Nanobody variants against a hydrogenase maturation protease

The site on this hydrogenase maturation protease from Cyanobacteriota posed a problem of mixed chemistry. Its helices and an adjoining loop placed tryptophan, leucine and methionine among glutamates, arginines and small polar residues. Covering nonpolar side chains is generally favorable, but a binder that also strips water from their charged neighbors must offer them new partners. All structures and outcomes here were computed, and none was measured in an experiment.

Target sequence: MNSNISPILQTQNKSFIVIGYGNDLRSDDGIGPRVAAEVEAWRMPNVKSLAVHQLTPEIADTIKDVYGVIFVDACQLPDVQEVQVLTIEPEETGKSMTHNVDPRSLLALSQTLYNSHPHAWCINVPAINFEMGETLSPIAETGVSQALEKINFILRQQTDLHEI

Starting nanobody, the first lead: EVQLVESGGGLVKPGGSLRLSCAASGFTFSIWNMAWFRQAPGKEREFVSAIDEDGDTDYARSVKGRFTISRDNAKNSLYLQMNSLRAEDTAVYYCAAMLGFIEFFRGGRASYWGQGTLVTVSS

Structure prediction before any mutation:
Amino acid sequence: MNSNISPILQTQNKSFIVIGYGNDLRSDDGIGPRVAAEVEAWRMPNVKSLAVHQLTPEIADTIKDVYGVIFVDACQLPDVQEVQVLTIEPEETGKSMTHNVDPRSLLALSQTLYNSHPHAWCINVPAINFEMGETLSPIAETGVSQALEKINFILRQQTDLHEI
Amino acid sequence: EVQLVESGGGLVKPGGSLRLSCAASGFTFSIWNMAWFRQAPGKEREFVSAIDEDGDTDYARSVKGRFTISRDNAKNSLYLQMNSLRAEDTAVYYCAAMLGFIEFFRGGRASYWGQGTLVTVSS
Repeated sequence: MNSNISPILQTQNKSFIVIGYGNDLRSDDGIGPRVAAEVEAWRMPNVKSLAVHQLTPEIADTIKDVYGVIFVDACQLPDVQEVQVLTIEPEETGKSMTHNVDPRSLLALSQTLYNSHPHAWCINVPAINFEMGETLSPIAETGVSQALEKINFILRQQTDLHEI
Repeated sequence: EVQLVESGGGLVKPGGSLRLSCAASGFTFSIWNMAWFRQAPGKEREFVSAIDEDGDTDYARSVKGRFTISRDNAKNSLYLQMNSLRAEDTAVYYCAAMLGFIEFFRGGRASYWGQGTLVTVSS
């Protein structure tokens, strides 16, 4: 059995950013910003969080040097009751970045500008109410707790290579 | 819906004991850090004790040696055994939950809070 590989060397270079986006004045569309705020309260030295109203192209610069980025967004799918976690890769749509910036196009922009992109996940959280308001529905509150659990799992899985 | 529901509060004489319980639902209890806070009348809410998913604990200096935090993941429950109670332990006690490091409860933040249970220590 080879047991001499240092866990410190493997985990100290892995930085993450959690980007939660959405309009927190539109009820369940505030899920992303709420999750980002909760992650910030964890105060993990290798984890940053960013709460924004919407994704913008300059975020490609923000993510260029992290090991991983986790995007969190509300998703209005009537049949879905659970948080979805997707790994994603860069994808250019051939469209301008002036209207709807999405996570895959941000990764593609990072690859184009900086010749690299982080590992990336999208967390889609079920949402039902997008009317004016600052209160999350009960389903959205459950989705926030599930999103936090998924983020915790991702972070532990990527950093705990030798606990098996 | 995430809920934390405390119970077990009541009136007790100085030197007595109480055991508080917190029933949790709406999240995967076994992976969350759990804590007790308390708020005395006219004072700010203060940290009492915390326990992480591995059972490692933290205690405020004022309660260390007298209070014992524990959890039962099979019952989704958090407990606080309070012994050698003093008048200054009189407060509403709150259950709290968050992910991250348990040391950060000392900053007064948590993701979820219970409604509280009143403990009165009086002769």

Residues are numbered sequentially along each chain, without an antibody numbering scheme. All mutations were in the nanobody, whose binding loops are CDR1, CDR2 and CDR3.

1. The first variant combined Thr28→Tyr in CDR1 with Arg109→Trp in CDR3. Thr28 had hydrogen-bonded to target Glu149 through both backbone and side chain, and Arg109 had rested against target Ala41. Predicted binding was weaker. The nanobody could not be placed reliably, so crowding by the new rings was only a possible explanation.

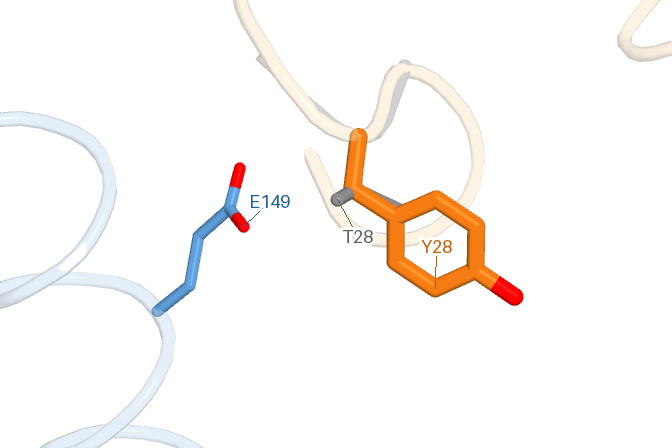
Thr28→Tyr near target Glu149, overlaid on the lead's pose, with the old side chain gray, the new one orange and the target blue. Each close-up shows one of several predicted models, with close polar atoms joined by dashes; a bond that most other predictions lack is treated as absent in the text.

2. Leu99→Met and Tyr112→Ile both altered CDR3. Leu99 had lain against target Trp42, Leu148 and Asn152, with a backbone hydrogen bond to Trp42, while Tyr112 had covered target Ser145 and bonded to its backbone. By the model, this variant was less likely to bind. No dependable complex emerged, though isoleucine's lack of a ring and hydroxyl may have mattered.

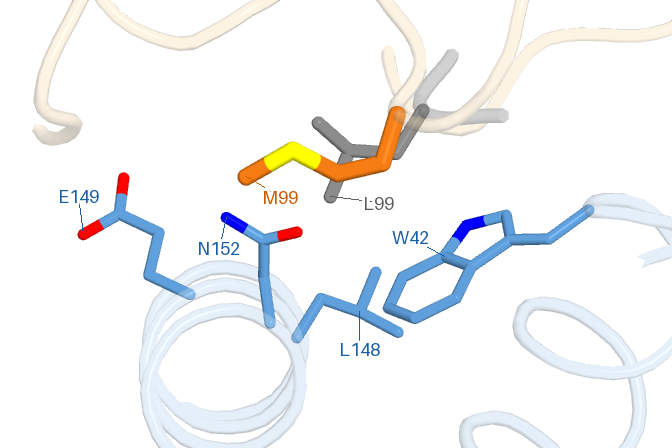
Leu99→Met among target Trp42, Leu148, Glu149 and Asn152.

3. Glu53→Leu replaced the CDR2 residue that formed a salt bridge with target Arg156, and Leu99→Phe changed the side chain beside target Trp42 and Leu148. The pair weakened predicted binding and left the binding geometry uncertain. Either the missing charge or the broader, rigid ring could have been responsible.

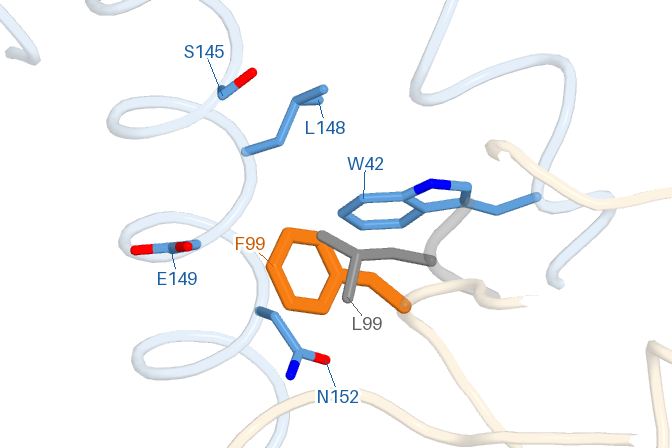
Leu99→Phe with target Trp42, Ser145, Leu148, Glu149 and Asn152.

4. Phe104→Asp came with Tyr112→Ile. In the current lead, Phe104 of CDR3 leaned on target Trp42 and Arg43, and Tyr112 met target Ser145. Binding was predicted to be weaker, with no well-defined pose. Two aromatic rings had gone at once, and their contributions could not be separated.

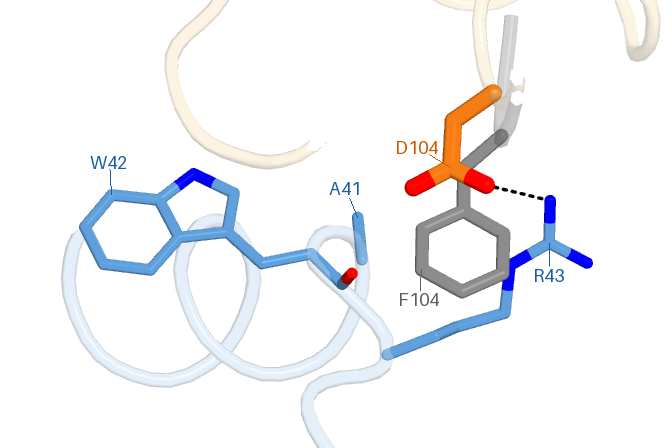
Phe104→Asp beside target Ala41, Trp42 and Arg43.

5. Thr28→Leu changed a hydrogen-bonding partner of target Glu149, and Phe104→Leu changed the ring against target Trp42 and Arg43. Predicted binding was about the same, and the starting design remained the current lead. Leu28 kept the backbone bond and Leu104 the same neighbors, although Trp32 lost contact with target Leu148 and Phe101 with target Met44. Apparently neither the hydroxyl at 28 nor the ring at 104 was essential.

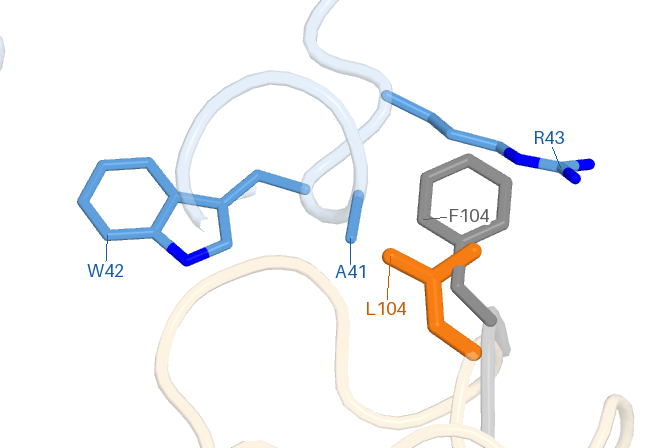
Phe104→Leu beside target Ala41, Trp42 and Arg43.

6. Trp32→Asn in CDR1 was paired with Ser111→Asn in CDR3. Trp32 had spread across target Ser145, Leu148 and Glu149, hydrogen-bonding to the last, and Ser111 had bonded to target Glu38. The model made binding less likely and gave no trustworthy arrangement. Asparagine can donate hydrogen bonds, but it probably could not replace the broad face of tryptophan's indole ring.

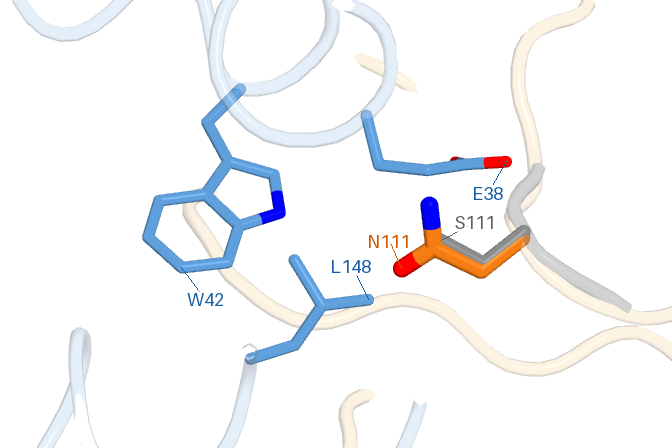
Ser111→Asn overlaid on the lead's pose, near target Glu38, Trp42 and Leu148.

7. Trp32→Gln replaced the same indole beside target Glu149, while Ala110→Asn changed a CDR3 residue that only grazed target Glu38. Weaker predicted binding followed, without a clear pose. Since Ala110 had contributed little contact, loss of the tryptophan seemed the likelier cause.

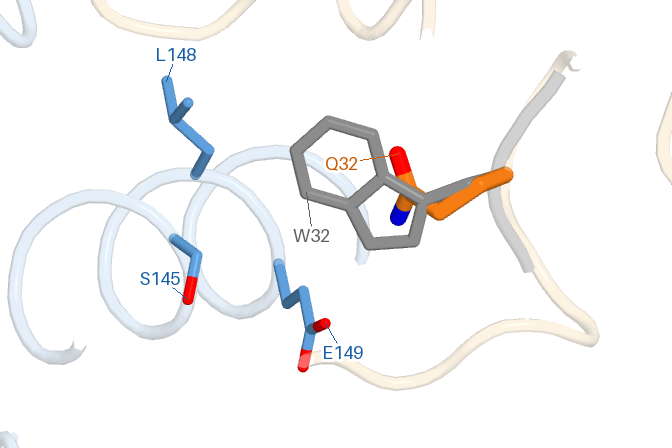
Trp32→Gln overlaid on the lead's pose, with target Ser145, Leu148 and Glu149.

8. Trp32→Lys and Tyr112→Trp exchanged the aromatic residues that lay against target Ser145. This variant was less likely to bind, by the model, and its contacts could not be assigned. Lysine might in principle pair with target Glu149, but any such attraction appeared insufficient to offset the changes in shape.

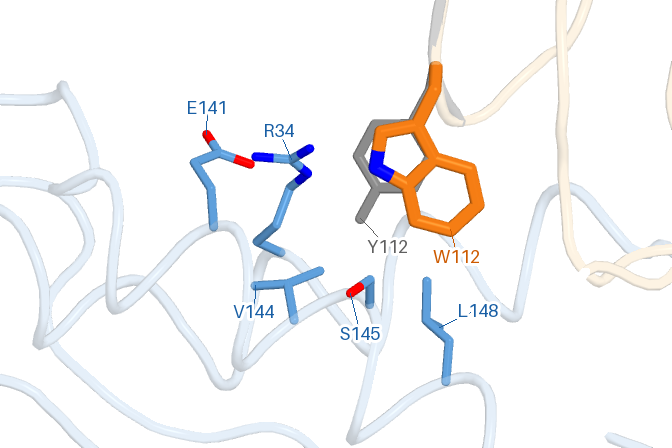
Tyr112→Trp overlaid on the lead's pose, near target Arg34, Glu141, Val144, Ser145 and Leu148.

9. Leu99→Phe was next combined with Arg109→Ile. The leucine had touched target Trp42, Leu148 and Asn152, and the arginine target Ala41. Predicted binding fell below that of the current lead. With no reliable structure, contacts could not explain why, but greater hydrophobicity alone had evidently not been enough.

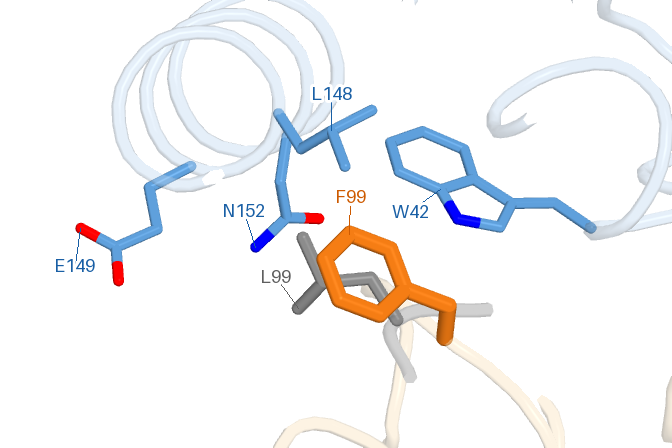
Leu99→Phe among target Trp42, Leu148, Glu149 and Asn152.

10. Phe101→Gly and Phe104→Gln removed two CDR3 rings, the first from target Met44 and the second from target Trp42 and Arg43. Predicted binding was far stronger, and the variant became the current lead, carrying both mutations forward. Gly101 only brushed Trp42, while Gln104 still lay against Trp42 and Arg43. These contacts did not explain so large a gain. Glycine may have relaxed the loop, or glutamine may have suited the partly polar surroundings, but neither was tested alone.

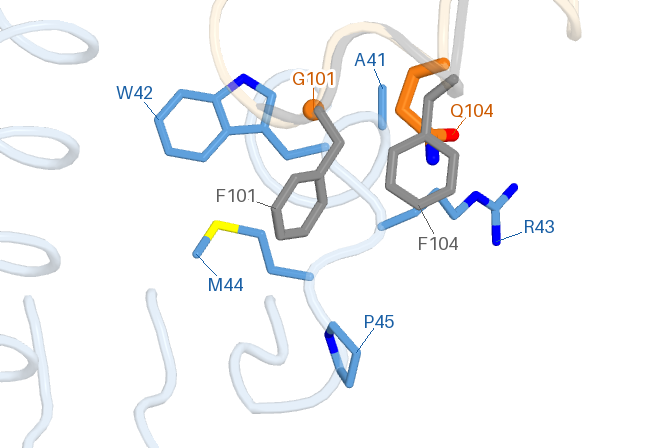
Phe101→Gly and Phe104→Gln along target Ala41, Trp42, Arg43, Met44 and Pro45.

11. Thr28→Lys and Trp32→Asn changed the CDR1 side chains that hydrogen-bonded to target Glu149; in this lead, Trp32 also touched target Leu148. The model rated binding far less likely and found no convincing pose. A nearby positive charge was apparently no substitute for the original fit around the glutamate.

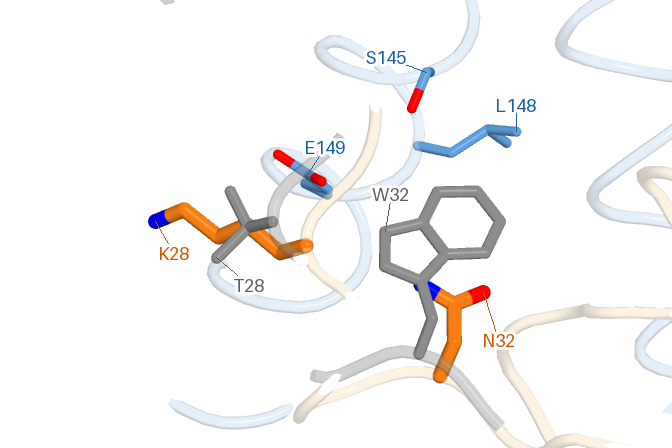
Thr28→Lys and Trp32→Asn facing target Ser145, Leu148 and Glu149.

12. Gly100→Leu and Ser111→Tyr enlarged two small CDR3 residues. Gly100 had scarcely reached target Trp42, and Ser111 had bonded to target Glu38. Predicted binding was much weaker. Leu100 reached target Trp42, Met44 and Asn152, while Tyr111 pressed against target Glu38 and Leu148 without the hydrogen bond. Framework Glu1 lost its backbone bond to target Thr142, and the bond from Tyr112 moved from the backbone of target Ser145 to its side chain. These shifts suggested that the bulky Tyr111 had displaced that end of the interface.

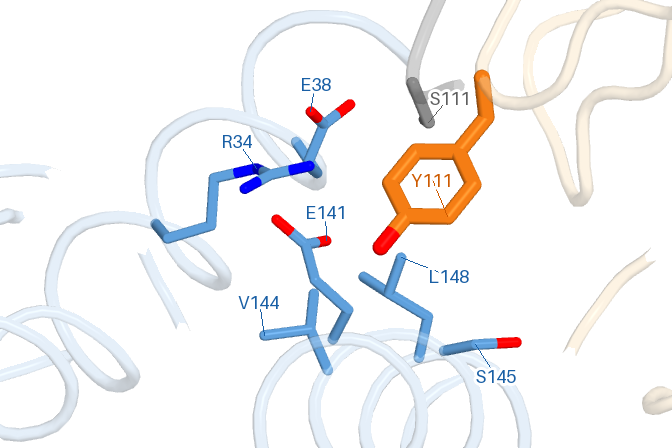
Ser111→Tyr among target Arg34, Glu38, Glu141, Val144, Ser145 and Leu148.

13. Trp32→Gln and Leu99→Val shrank residues that both contacted target Leu148 and Glu149, with Leu99 also reaching target Trp42 and Asn152. The variant was far less likely to bind, by the model, and had no settled placement. The smaller side chains may have left the nonpolar center of the site poorly covered.

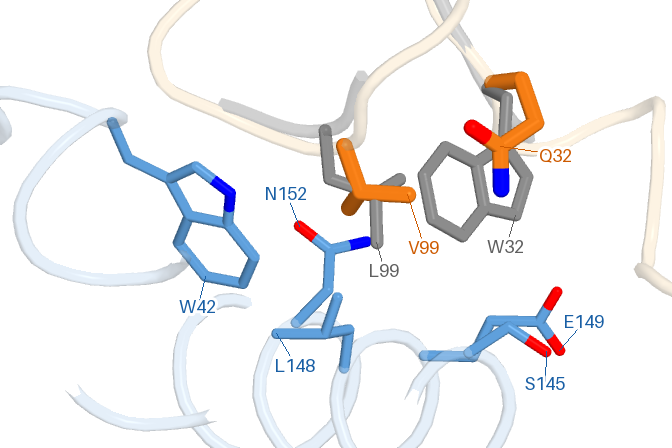
Trp32→Gln and Leu99→Val overlaid on the lead's pose, with target Trp42, Ser145, Leu148, Glu149 and Asn152.

14. Thr28→Tyr altered a partner of target Glu149, and Gly100→Ala added a methyl group where the loop skimmed target Trp42. Predicted binding weakened sharply, and no reliable contacts could be read. Tyr28 had also appeared in the first variant, which cast suspicion on it without isolating its effect.

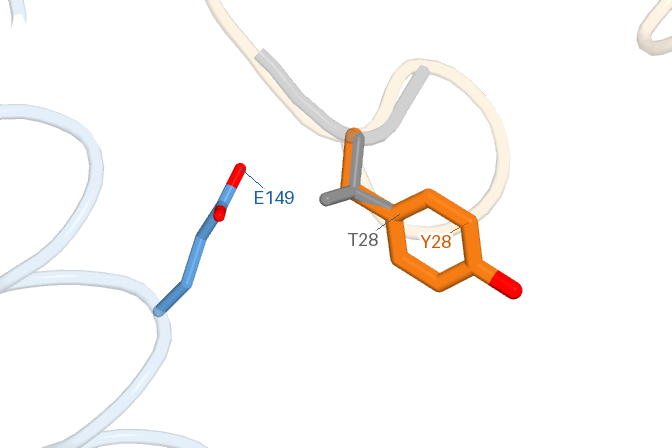
Thr28→Tyr beside target Glu149.

15. Glu53→Gln neutralized the salt-bridge partner of target Arg156, and Gly100→Ile put a branched side chain at the glancing contact with target Trp42. Predicted binding was stronger, and both mutations passed into the current lead. Gln53 made no lasting contact, whereas Ile100 nestled against target Trp42, Met44 and Asn152. Elsewhere, Val2 met target Glu141, Tyr112 bonded to that residue's backbone, and Ser111 gained a backbone hydrogen bond to target Arg34. Leu99 gave up its backbone bond to Trp42 and its contact with Asn152. Added nonpolar burial plausibly outweighed the losses. Leu100 had reached the same patch in variant 12, which further implicated Tyr111 there.

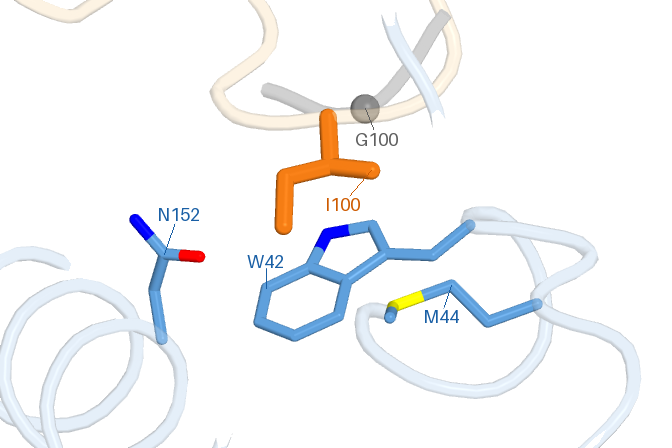
Gly100→Ile with target Trp42, Met44 and Asn152.

16. Trp32→Tyr changed the ring that now lay on target Ser145 and Glu149, and Ile100→Gly removed the side chain against target Trp42, Met44 and Asn152. Binding became far less likely in the model, with no credible pose. Earlier leads had been well placed with Gly100, so tyrosine was probably a poor stand-in for the indole.

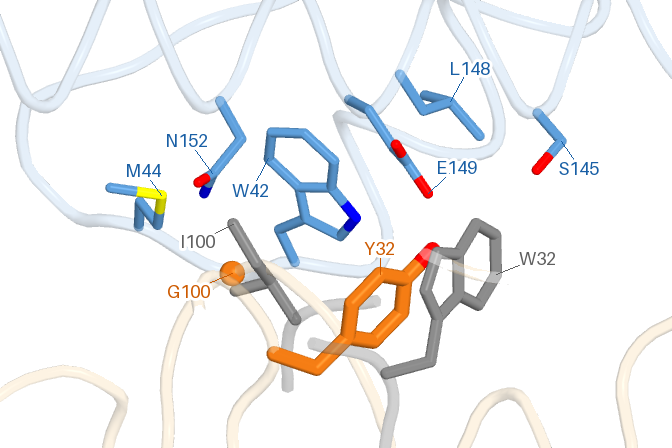
Trp32→Tyr and Ile100→Gly with target Trp42, Met44, Ser145, Leu148, Glu149 and Asn152.

17. Ile31→Tyr in CDR1 accompanied Ser111→Tyr. Ile31 had rested on target Glu149, and Ser111 had hydrogen-bonded to target Arg34 and Glu38. The result was much weaker predicted binding and an unresolved interface. As in variant 12, position 111 may have lacked room for a ring, although Tyr31 could also have contributed.

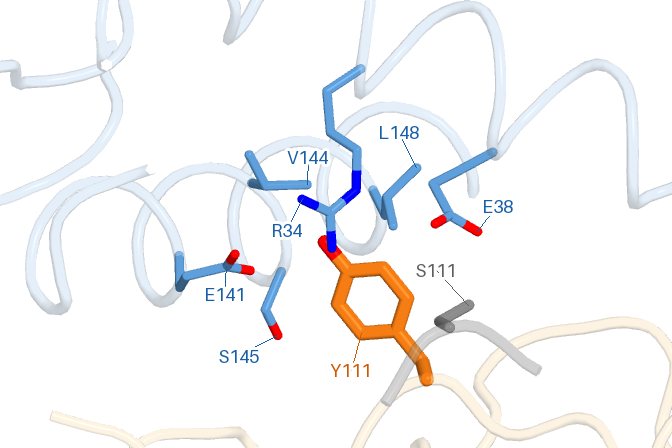
Ser111→Tyr near target Arg34, Glu38, Glu141, Val144, Ser145 and Leu148.

18. Leu99→Phe and Ile100→Gly changed neighbors that shared target Trp42. Leu99 had also touched target Leu148 and Glu149, and Ile100 target Met44 and Asn152. Predicted binding was weaker. Phe99 kept the leucine's partners and added Asn152, but Gly100 made only faint contact with Trp42 and Met44. Trp32 gained target Leu148 and Met98 gained Trp42, while Val2 left target Glu141, and Gly26 and Trp32 lost their hold on target Ser145. The larger ring seemingly could not make up for the missing isoleucine.

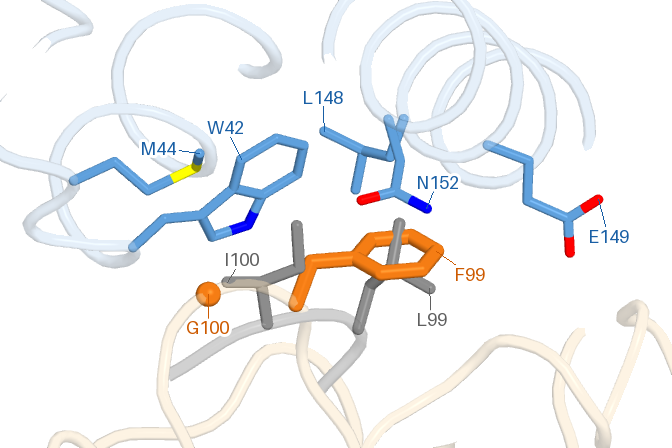
Leu99→Phe and Ile100→Gly among target Trp42, Met44, Leu148, Glu149 and Asn152.

The best design overall was variant 15, carrying Glu53→Gln, Gly100→Ile, Phe101→Gly and Phe104→Gln. Its interface was modelled with confidence, and its predicted binding was far stronger than that of the starting nanobody.

Final sequence: EVQLVESGGGLVKPGGSLRLSCAASGFTFSIWNMAWFRQAPGKEREFVSAIDQDGDTDYARSVKGRFTISRDNAKNSLYLQMNSLRAEDTAVYYCAAMLIGIEQFRGGRASYWGQGTLVTVSS

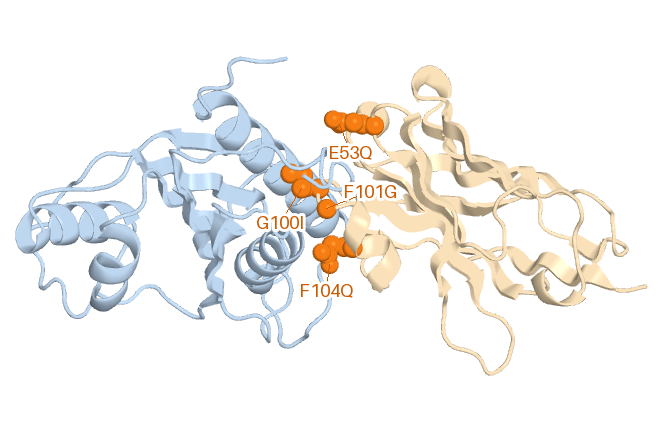
The whole final complex, with the target pale blue, the nanobody pale orange and side chains that differ from the start as orange spheres.

The predictions favored a nonpolar center bordered by hydrogen bonds. At the center, branched aliphatic side chains at binder positions 99 and 100 covered target Trp42, Met44 and Leu148. In CDR1, Trp32 supplied both a broad ring and a hydrogen bond to target Glu149, supported by Ile31 and the backbone at position 28. A small, polar Ser111 suited target Arg34 and Glu38, Arg109 formed a salt bridge with that glutamate, and Tyr112 bonded to the target backbone at Glu141 and Ser145. Glycine at 101 together with glutamine at 104 was preferred to a pair of phenylalanines, and the salt bridge from position 53 appeared dispensable.

The predictions disfavored variants that replaced Trp32, Leu99 or Tyr112, or that put tyrosine at 28 or 111. Because every variant carried two mutations, each of these preferences for a single position remained an inference.